# Minibinder variants against an AbrB/MazE/SpoVT family protein

The target is an AbrB/MazE/SpoVT family DNA-binding domain-containing protein from Paraburkholderia.

Target sequence: MNPLACCKKPLSVQRKGDMGITQAELAKGLLTRPRVAIFMGPLRSWQMELTADEKVLAVETQRGHPKTWRVLDDAIAFACEHCKDAEEIRIRFKDREFVAGNIR

Starting binder sequence: QPPFPLRLKKGKTINFKIAAKNDRWFIQVKEKDGKEYLYFYARNKKNPKKDYIDIYFDDEKDALYFPDSTEEEVEELFQ

Folding the sequences together gives this model.
Amino acid sequence: MNPLACCKKPLSVQRKGDMGITQAELAKGLLTRPRVAIFMGPLRSWQMELTADEKVLAVETQRGHPKTWRVLDDAIAFACEHCKDAEEIRIRFKDREFVAGNIR
Amino acid sequence: QPPFPLRLKKGKTINFKIAAKNDRWFIQVKEKDGKEYLYFYARNKKNPKKDYIDIYFDDEKDALYFPDSTEEEVEELFQ
């Protein structure tokens, strides 16, 4: 029951500062077939994480803060534009997850 | 007040086909009377004059509602 421990490995922590990915880095094709998770962060804003090759990367601004969207559709549009080969797009709302796209 | 709520089975994942590029699939949080709902569309395969089925998810009831759809249209979605 402890998925967070794996994802948040105490981190040799430098990874947190290095474990983000920006829009510019996505444009360079650094990830292949990421799994996209979109979830509600603080202040009613959405955030995004990408999973590829056992790495979980927060989508961040160039300053290293989580990139946020006020409207869910804008977050989805970002994923569609910058993660065109995404294996899945998952939206977390309350206690449920909704999977978008062709998962078969 | 939706006419026939669909109660969801236990589990966290609800699989829907959402178009991520140029399709008309649309998903957003809507608020009504201080309560938030996840609201989205699915393509209507049964009625050629109505392209989409409106769906919203009520997390308190753990149910999907289809305010403008017939039972037959909804059943086709889950085939």
């Amino acid at each position: 029951m402890n998925p967070l421990a794996c994802c948040k490995k105490p981190l040799s922590v430098q990874r947190k500062g290095d474990m983000g990915i920006t829009q510019a880095e996505l444009a360079k094709g650094l990830l292949t077939r990421p799994r996209v998770a979109i979830f509600m962060g603080p202040l009613r804003s959405w955030q995004m994480e990408l999973t590829a090759d056992e790495k979980v990367l927060a989508v961040e601004t160039q300053r290293g803060h989580p990139k946020t969207w006020r409207v869910l559709d804008d977050a989805i549009a970002f994923a569609c534009e910058h993660c065109k080969d995404a294996e899945e797009i998952r939206i977390r709302f309350k206690d449920r997850e909704f999977v978008a796209g062709n998962i078969r | 007040q939706p006419p026939f709520p669909l109660r969801l089975k236990k589990g966290k994942t609800i699989n829907f086909k959402i178009a991520a590029k140029n399709d008309r699939w649309f998903i957003q949080v809507k608020e009504k009377d201080g309560k938030e709902y996840l609201y989205f569309y699915a393509r209507n395969k049964k009625n050629p004059k109505k392209d989409y089925i409106d769906i919203y998810f009520d997390d308190e009831k753990d149910a999907l509602y289809f305010p403008d759809s017939t039972e037959e249209e909804v059943e086709e979605l889950f085939q």

All structures and outcomes described here are model predictions, and none comes from an experiment.

## Ala20Val and Leu38Met

Together, Ala20Val and Leu38Met underperform the starting design in silico. Binder Ala20 lies in a loop without lasting target contact, while Leu38, in strand 4, rests against target Phe93 and Phe98. The variant cannot be placed reliably on the target. A longer, more flexible methionine may fit these rings less well, but the two effects cannot be separated. The start remains the working design.

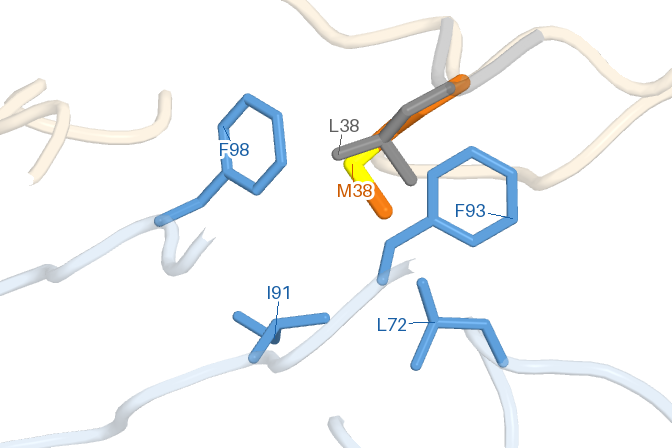
Leu38Met beside target Leu72, Ile91, Phe93 and Phe98, with the old side chain gray, the new one orange and target residues blue. Each close-up shows one of several predicted models, with close polar atoms joined by dashes; the text counts only contacts that most of the models share.

## Lys9Glu

Lys9Glu is about level with the working design by the score. Either residue in this binder loop makes a backbone hydrogen bond to target Arg96, which may be why reversing the side chain's charge matters so little. Lys9 stays.

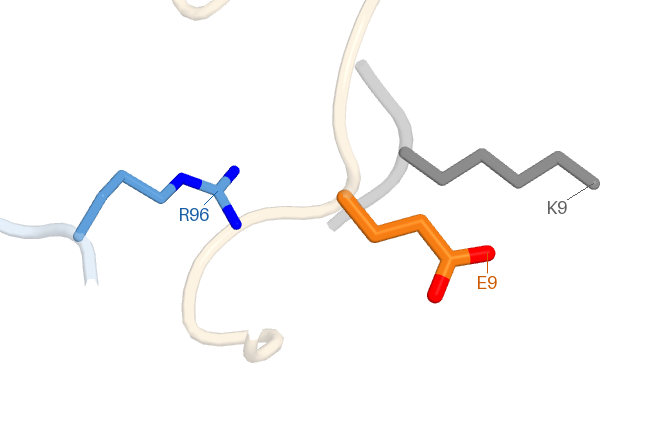
Lys9Glu with target Arg96.

## Phe16Trp

Phe16Trp brings a large predicted loss. In binder strand 2, Phe16 lies against target Phe98 and pairs its backbone with target Val99. With tryptophan, the model finds no dependable binding arrangement, possibly because the larger ring cannot fit while the backbones stay paired. The substitution is dropped.

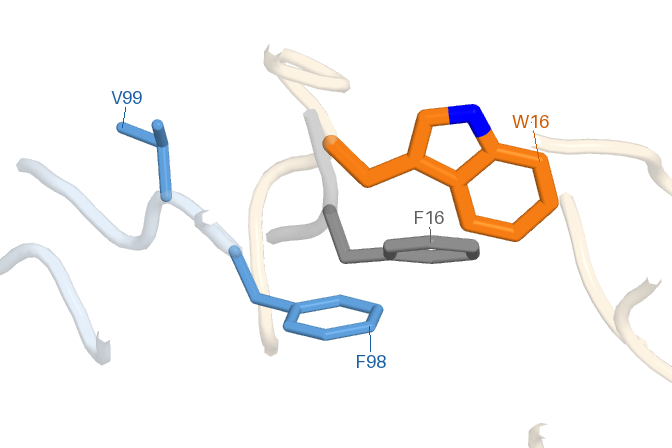
Phe16Trp beside target Phe98 and Val99.

## Trp25Pro

The Trp25Pro variant outperforms the working design in silico. The tryptophan in this binder loop has no consistent partner on the target, whereas proline meets target Ile76 and Ala100. Binder Arg24 also gains a salt bridge to Asp73 and contacts with Ile76 and Ala77 on the target helix, although binder Ile27 loses touch with Ile76.

Proline restricts the backbone, and may hold the loop in a shape that suits the helix. This variant becomes the working design.

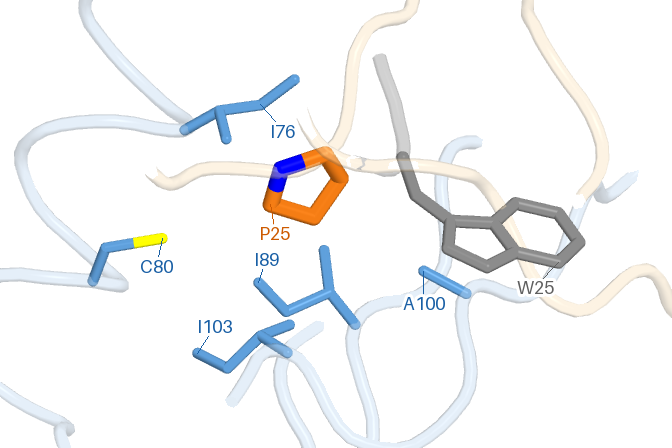
Trp25Pro, with the old binder overlaid on the new pose, near target Ile76, Cys80, Ile89, Ala100 and Ile103.

## Val29Leu

Val29Leu yields a predicted gain. From binder strand 3, leucine touches the same target residues as valine, Trp46 and Phe93. Its extra carbon may fill the space beside these aromatic rings more fully, though the unchanged partners leave the cause uncertain. Leu29 joins Pro25 in the working design.

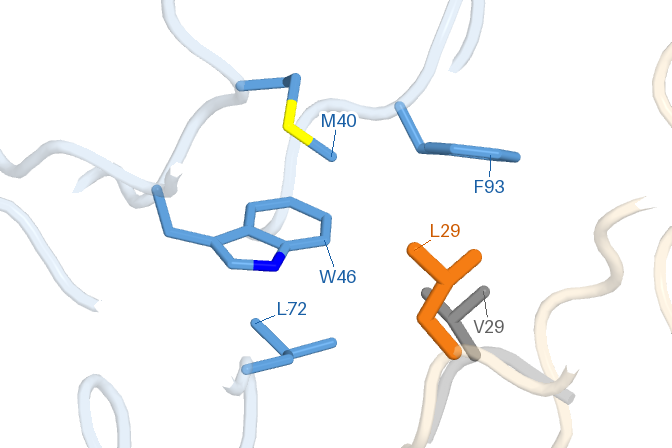
Val29Leu among target Met40, Trp46, Leu72 and Phe93.

## Arg24Trp and Ile27Tyr

With Arg24Trp and Ile27Tyr, the binder is far inferior by the score. In the working design, loop residue Arg24 forms a salt bridge with target Asp73 and lies along target Ile76, Ala77 and Cys80. Binder Ile27, in strand 3, nestles against target Leu72, Ile91 and Phe98.

The variant has no trustworthy modelled complex. Removing the charge or crowding the hydrophobic patch could each be responsible, and neither substitution is kept.

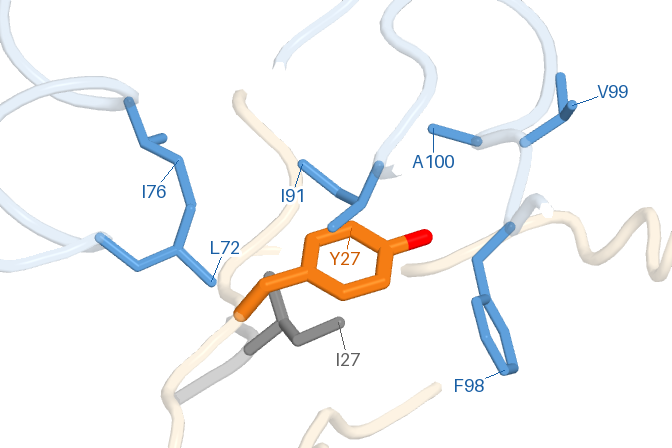
The Ile27Tyr substitution of this pair, with target Leu72, Ile76, Ile91 and Phe98.

## Ile27Tyr

On its own, Ile27Tyr also underperforms by a wide margin in silico. Tyrosine retains target Leu72, Ile91 and Phe98 as partners and adds Ile76. Binder Ile14 gains a backbone hydrogen bond with target Val99, but binder Ile18 no longer rests on target Phe98 and Val99.

A bulky ring with a polar hydroxyl probably suits this hydrophobic site poorly. It is enough to produce a large loss without Arg24Trp, whose own effect remains unknown. Ile27 is retained.

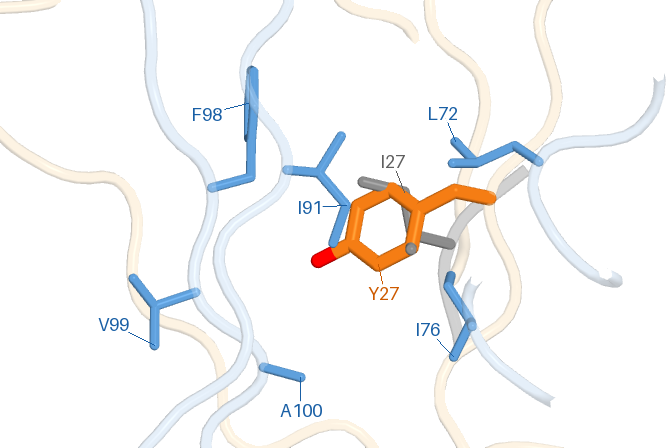
Ile27Tyr alone, with target Leu72, Ile76, Ile91, Phe98, Val99 and Ala100.

## Lys12Met and Ile18Ala

Combining Lys12Met with Ile18Ala, both in binder loops, gives a predicted loss. Position 12 keeps its backbone hydrogen bond to target Arg96. Ile18 covers target Phe98, Val99 and Ala100 and bonds to the Val99 backbone, and alanine maintains none of this. Elsewhere, binder Leu8 and Thr13 gain contacts, while binder Arg24 leaves target Ile76.

The shortened side chain at position 18 is a plausible cause, but the pair does not isolate it. Both substitutions are set aside.

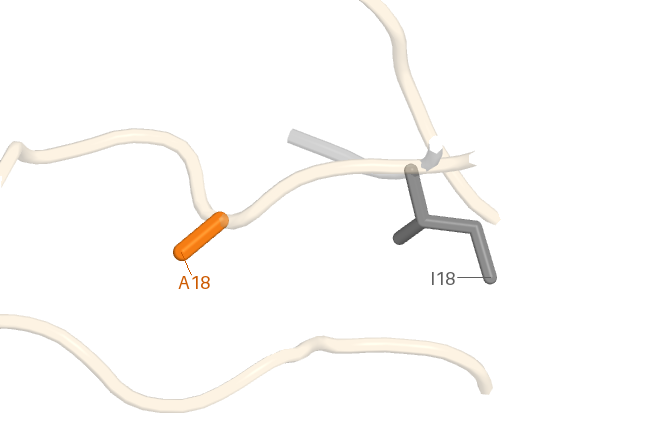
Ile18Ala, with the old binder overlaid on the new pose and no target residue near enough to draw.

## Leu38Val

A large predicted loss follows from Leu38Val. Binder Leu38 reaches from strand 4 to target Phe93 and Phe98, and with valine the binder's position becomes uncertain. Valine is generally comfortable in a strand, so its shorter reach toward the rings is the likelier problem. Leu38 stays.

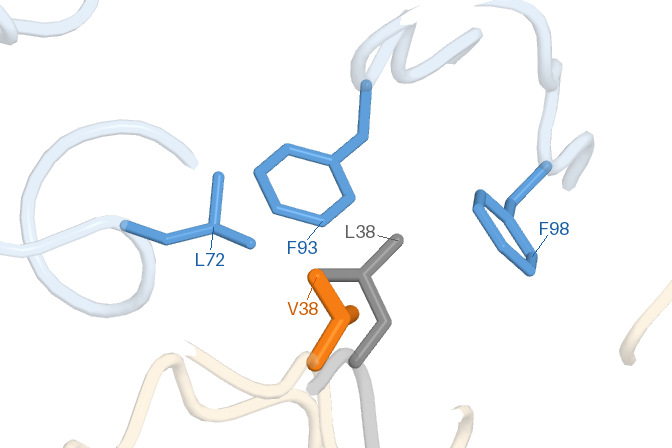
Leu38Val beside target Leu72, Phe93 and Phe98.

## Leu29Val and Tyr39Arg

The variant carrying Leu29Val and Tyr39Arg is superior to the working design by the score. The restored Val29 keeps target Trp46 and Phe93 and also touches Leu72. Binder position 39, in strand 4, has no persistent target contact as either residue.

The backbone hydrogen bond to target Arg96 passes from binder Lys9 to Lys10. Binder Ile14 gains backbone pairing with target Val99, and binder Phe16 reaches target Ile91. Binder Leu8 and Ile18 lose contact with target Arg96 and Phe98, respectively.

This sequence differs from the earlier Trp25Pro variant only by Arg39, which points to arginine as the source of the gain. Its contacts offer no explanation, so it may act through the binder's own fold. Both substitutions are carried forward.

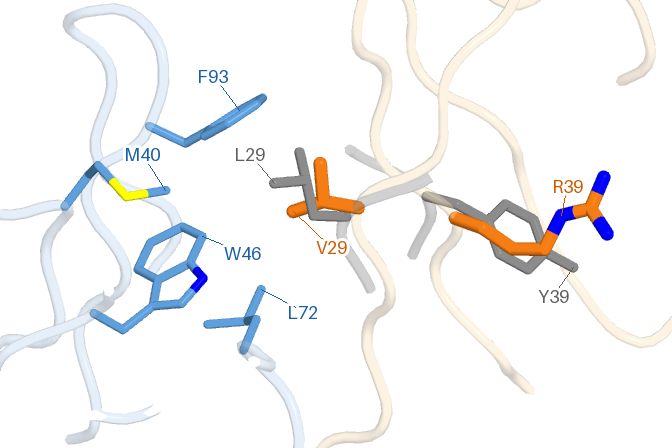
Leu29Val and Tyr39Arg, with target Met40, Trp46, Leu72 and Phe93.

## Ile18Leu

Ile18Leu underperforms the new working design in silico. Isoleucine in this binder loop sits against target Ala100, while leucine touches target Ile103 instead. Moving the side chain's branch appears to trade a contact on the target strand for a less useful one on the loop beyond it. Ile18 is kept.

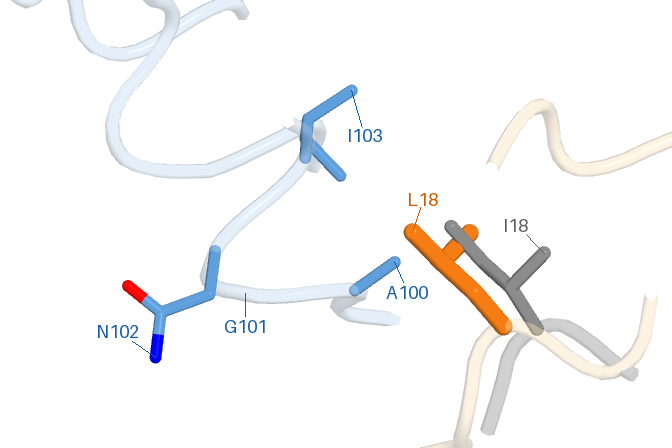
Ile18Leu near target Ala100, Gly101, Asn102 and Ile103.

## Phe57Leu and Asp62Tyr

Pairing Phe57Leu with Asp62Tyr produces a large predicted loss. Binder Phe57, in strand 5, lies against target Phe93, Lys94, Arg96 and Phe98. Binder Asp62, in strand 6, holds that same arginine through a salt bridge and a backbone hydrogen bond.

The model cannot settle on a placement for the variant. It lacks both a broad ring at position 57 and a negative charge at 62, and either could matter. The working design is unchanged.

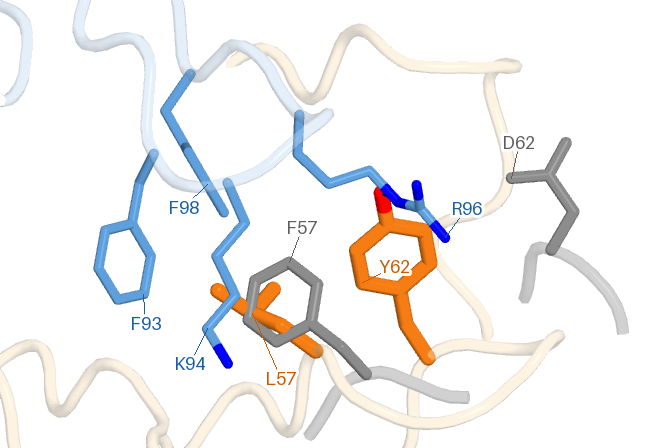
Phe57Leu and Asp62Tyr beside target Phe93, Lys94, Arg96 and Phe98.

## Phe16Asn

By the score, Phe16Asn is far inferior. Binder Phe16 now touches target Ile91, Phe98, Val99 and Ala100, and its backbone pairs with target Val99 and Gly101. No reliable complex emerges with asparagine, whose small polar amide presumably cannot cover this hydrophobic surface. Phe16 remains.

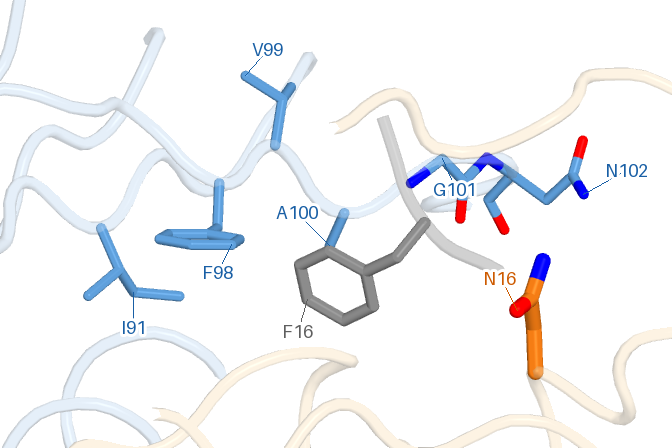
Phe16Asn, overlaid on the earlier design's pose, with target Ile91 and Phe98 through Asn102.

## Phe57Tyr

Phe57Tyr heavily underperforms the working design in silico. The binder's phenylalanine is surrounded by target Phe93, Lys94, Arg96 and Phe98, and adding a hydroxyl leaves the binding geometry unresolved. The site may lack room for that group, or a hydrogen-bond partner to offset burying it. The substitution is not adopted.

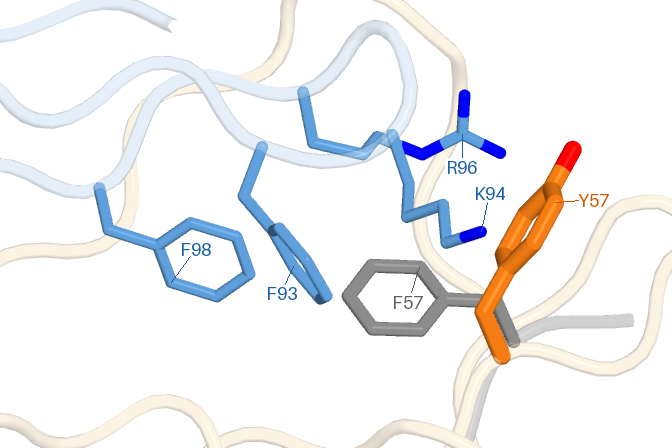
Phe57Tyr among target Phe93, Lys94, Arg96 and Phe98.

## Lys12Ala

Lys12Ala is inferior by the score. Backbone pairing between this binder loop position and target Glu97 survives, but its surroundings shift. Binder Lys10, Gly11 and Asp62 lose their backbone hydrogen bonds to target Arg96. Binder Leu8 gains one, and Lys10 and Gly11 engage target Asp95 instead.

Lysine may help set the loop's shape or complement the acidic target residues nearby. Lys12 stays.

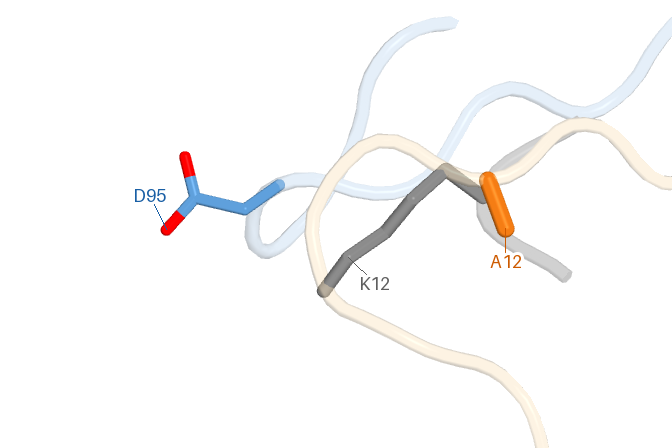
Lys12Ala with target Asp95.

## Asp62Glu

For Asp62Glu, the result is a large predicted loss. Binder Asp62 makes a salt bridge and a backbone hydrogen bond with target Arg96, whereas glutamate only grazes it. Binder Lys10, Gly11 and Leu64 also lose their hold on that arginine, and new contacts from binder Leu8, Gly11 and Thr13 do not appear to compensate.

The charge is unchanged, so the extra methylene probably misplaces the carboxylate. Asp62 is retained.

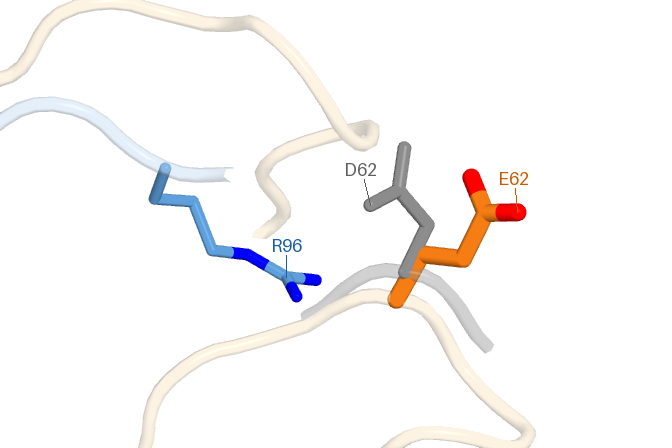
Asp62Glu beside target Arg96.

## Phe16Leu

The Phe16Leu variant is far inferior to the working design by the score. Leucine preserves contact with target Phe98 and backbone pairing with Val99, but gives up target Ile91, Ala100 and the hydrogen bond to Gly101. Binder Phe40 also parts from target Phe98.

Taken with the tryptophan and asparagine variants, this suggests that the site needs phenylalanine's size and shape as well as its hydrophobicity. Phe16 is kept.

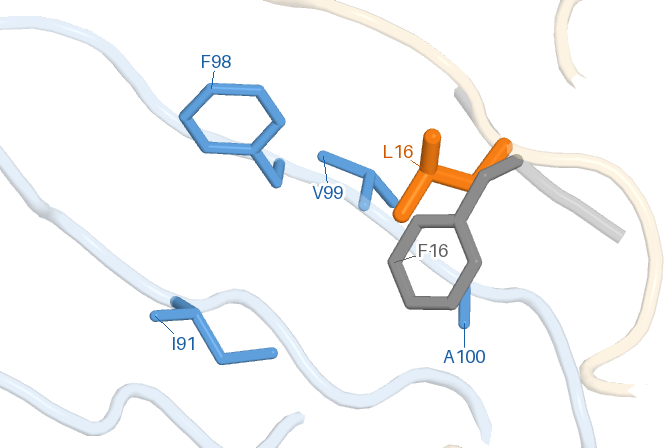
Phe16Leu with target Ile91, Phe98, Val99 and Ala100.

## Val29Tyr

In silico, Val29Tyr greatly underperforms. Tyrosine keeps valine's target partners, Trp46, Leu72 and Phe93, while adding Met40 and a hydrogen bond to Arg44. New salt bridges join binder Glu31 to target Arg44, and binder Glu36 and Asp59 to target Lys94. However, binder Lys10 and Gly11 lose their bonds to target Arg96, and binder Phe16 loses target Ile91.

A site that accepts valine or leucine may accommodate tyrosine only by shifting the binder away from more valuable contacts. Val29 stays.

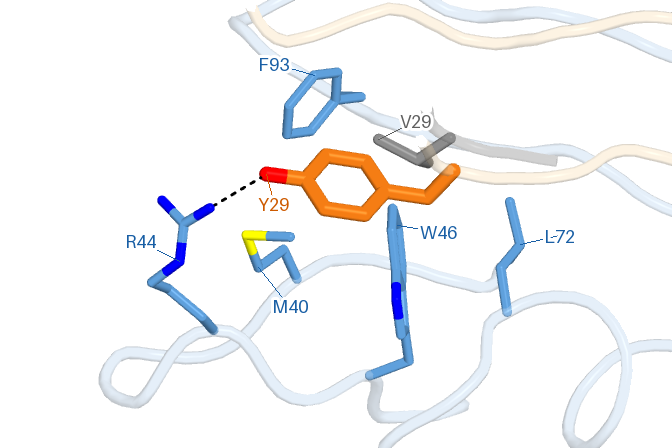
Val29Tyr among target Met40, Arg44, Trp46, Leu72 and Phe93.

## The final design

The best design overall carries Trp25Pro and Tyr39Arg, with position 29 back at its original valine. It is far superior to the start by the score, and its interface is modelled with confidence.

Final binder sequence: QPPFPLRLKKGKTINFKIAAKNDRPFIQVKEKDGKEYLRFYARNKKNPKKDYIDIYFDDEKDALYFPDSTEEEVEELFQ

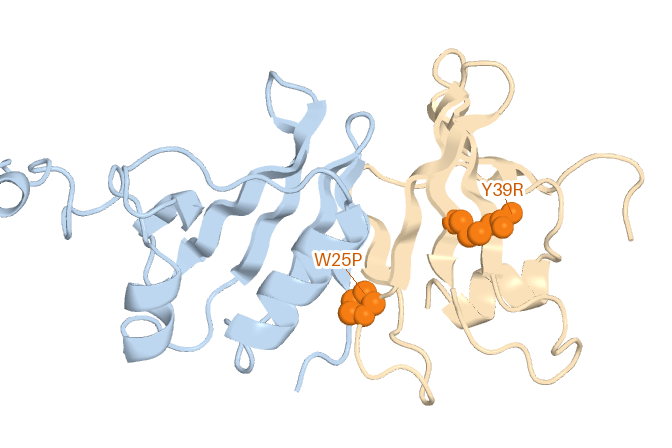
The whole final complex, with the target pale blue, the binder pale orange and side chains that differ from the start as orange spheres.

## What this target wants from a binder

The predictions favor a binder that pairs its backbone with target Glu97, Val99 and Gly101, here through binder positions 12, 14 and 16, and covers the hydrophobic surface around target Phe93 and Phe98. The preferred binder side chains are phenylalanine at 16 and 57, isoleucine at 18 and 27, leucine at 38, and valine or leucine at 29.

Around that core, they favor binder Asp62 facing target Arg96, with Lys12 retained in the binder loop nearby. At the target helix, binder Pro25 meets target Ile76 and appears to help binder Arg24 reach target Asp73. Arginine is also favored at binder position 39, despite having no regular target partner.

The changes to avoid are tyrosine at binder positions 27, 29 and 57, and larger, smaller or polar replacements for Phe16. Even conservative substitutions such as Leu38Val and Asp62Glu carry large predicted losses, and added contacts do not guarantee a predicted gain.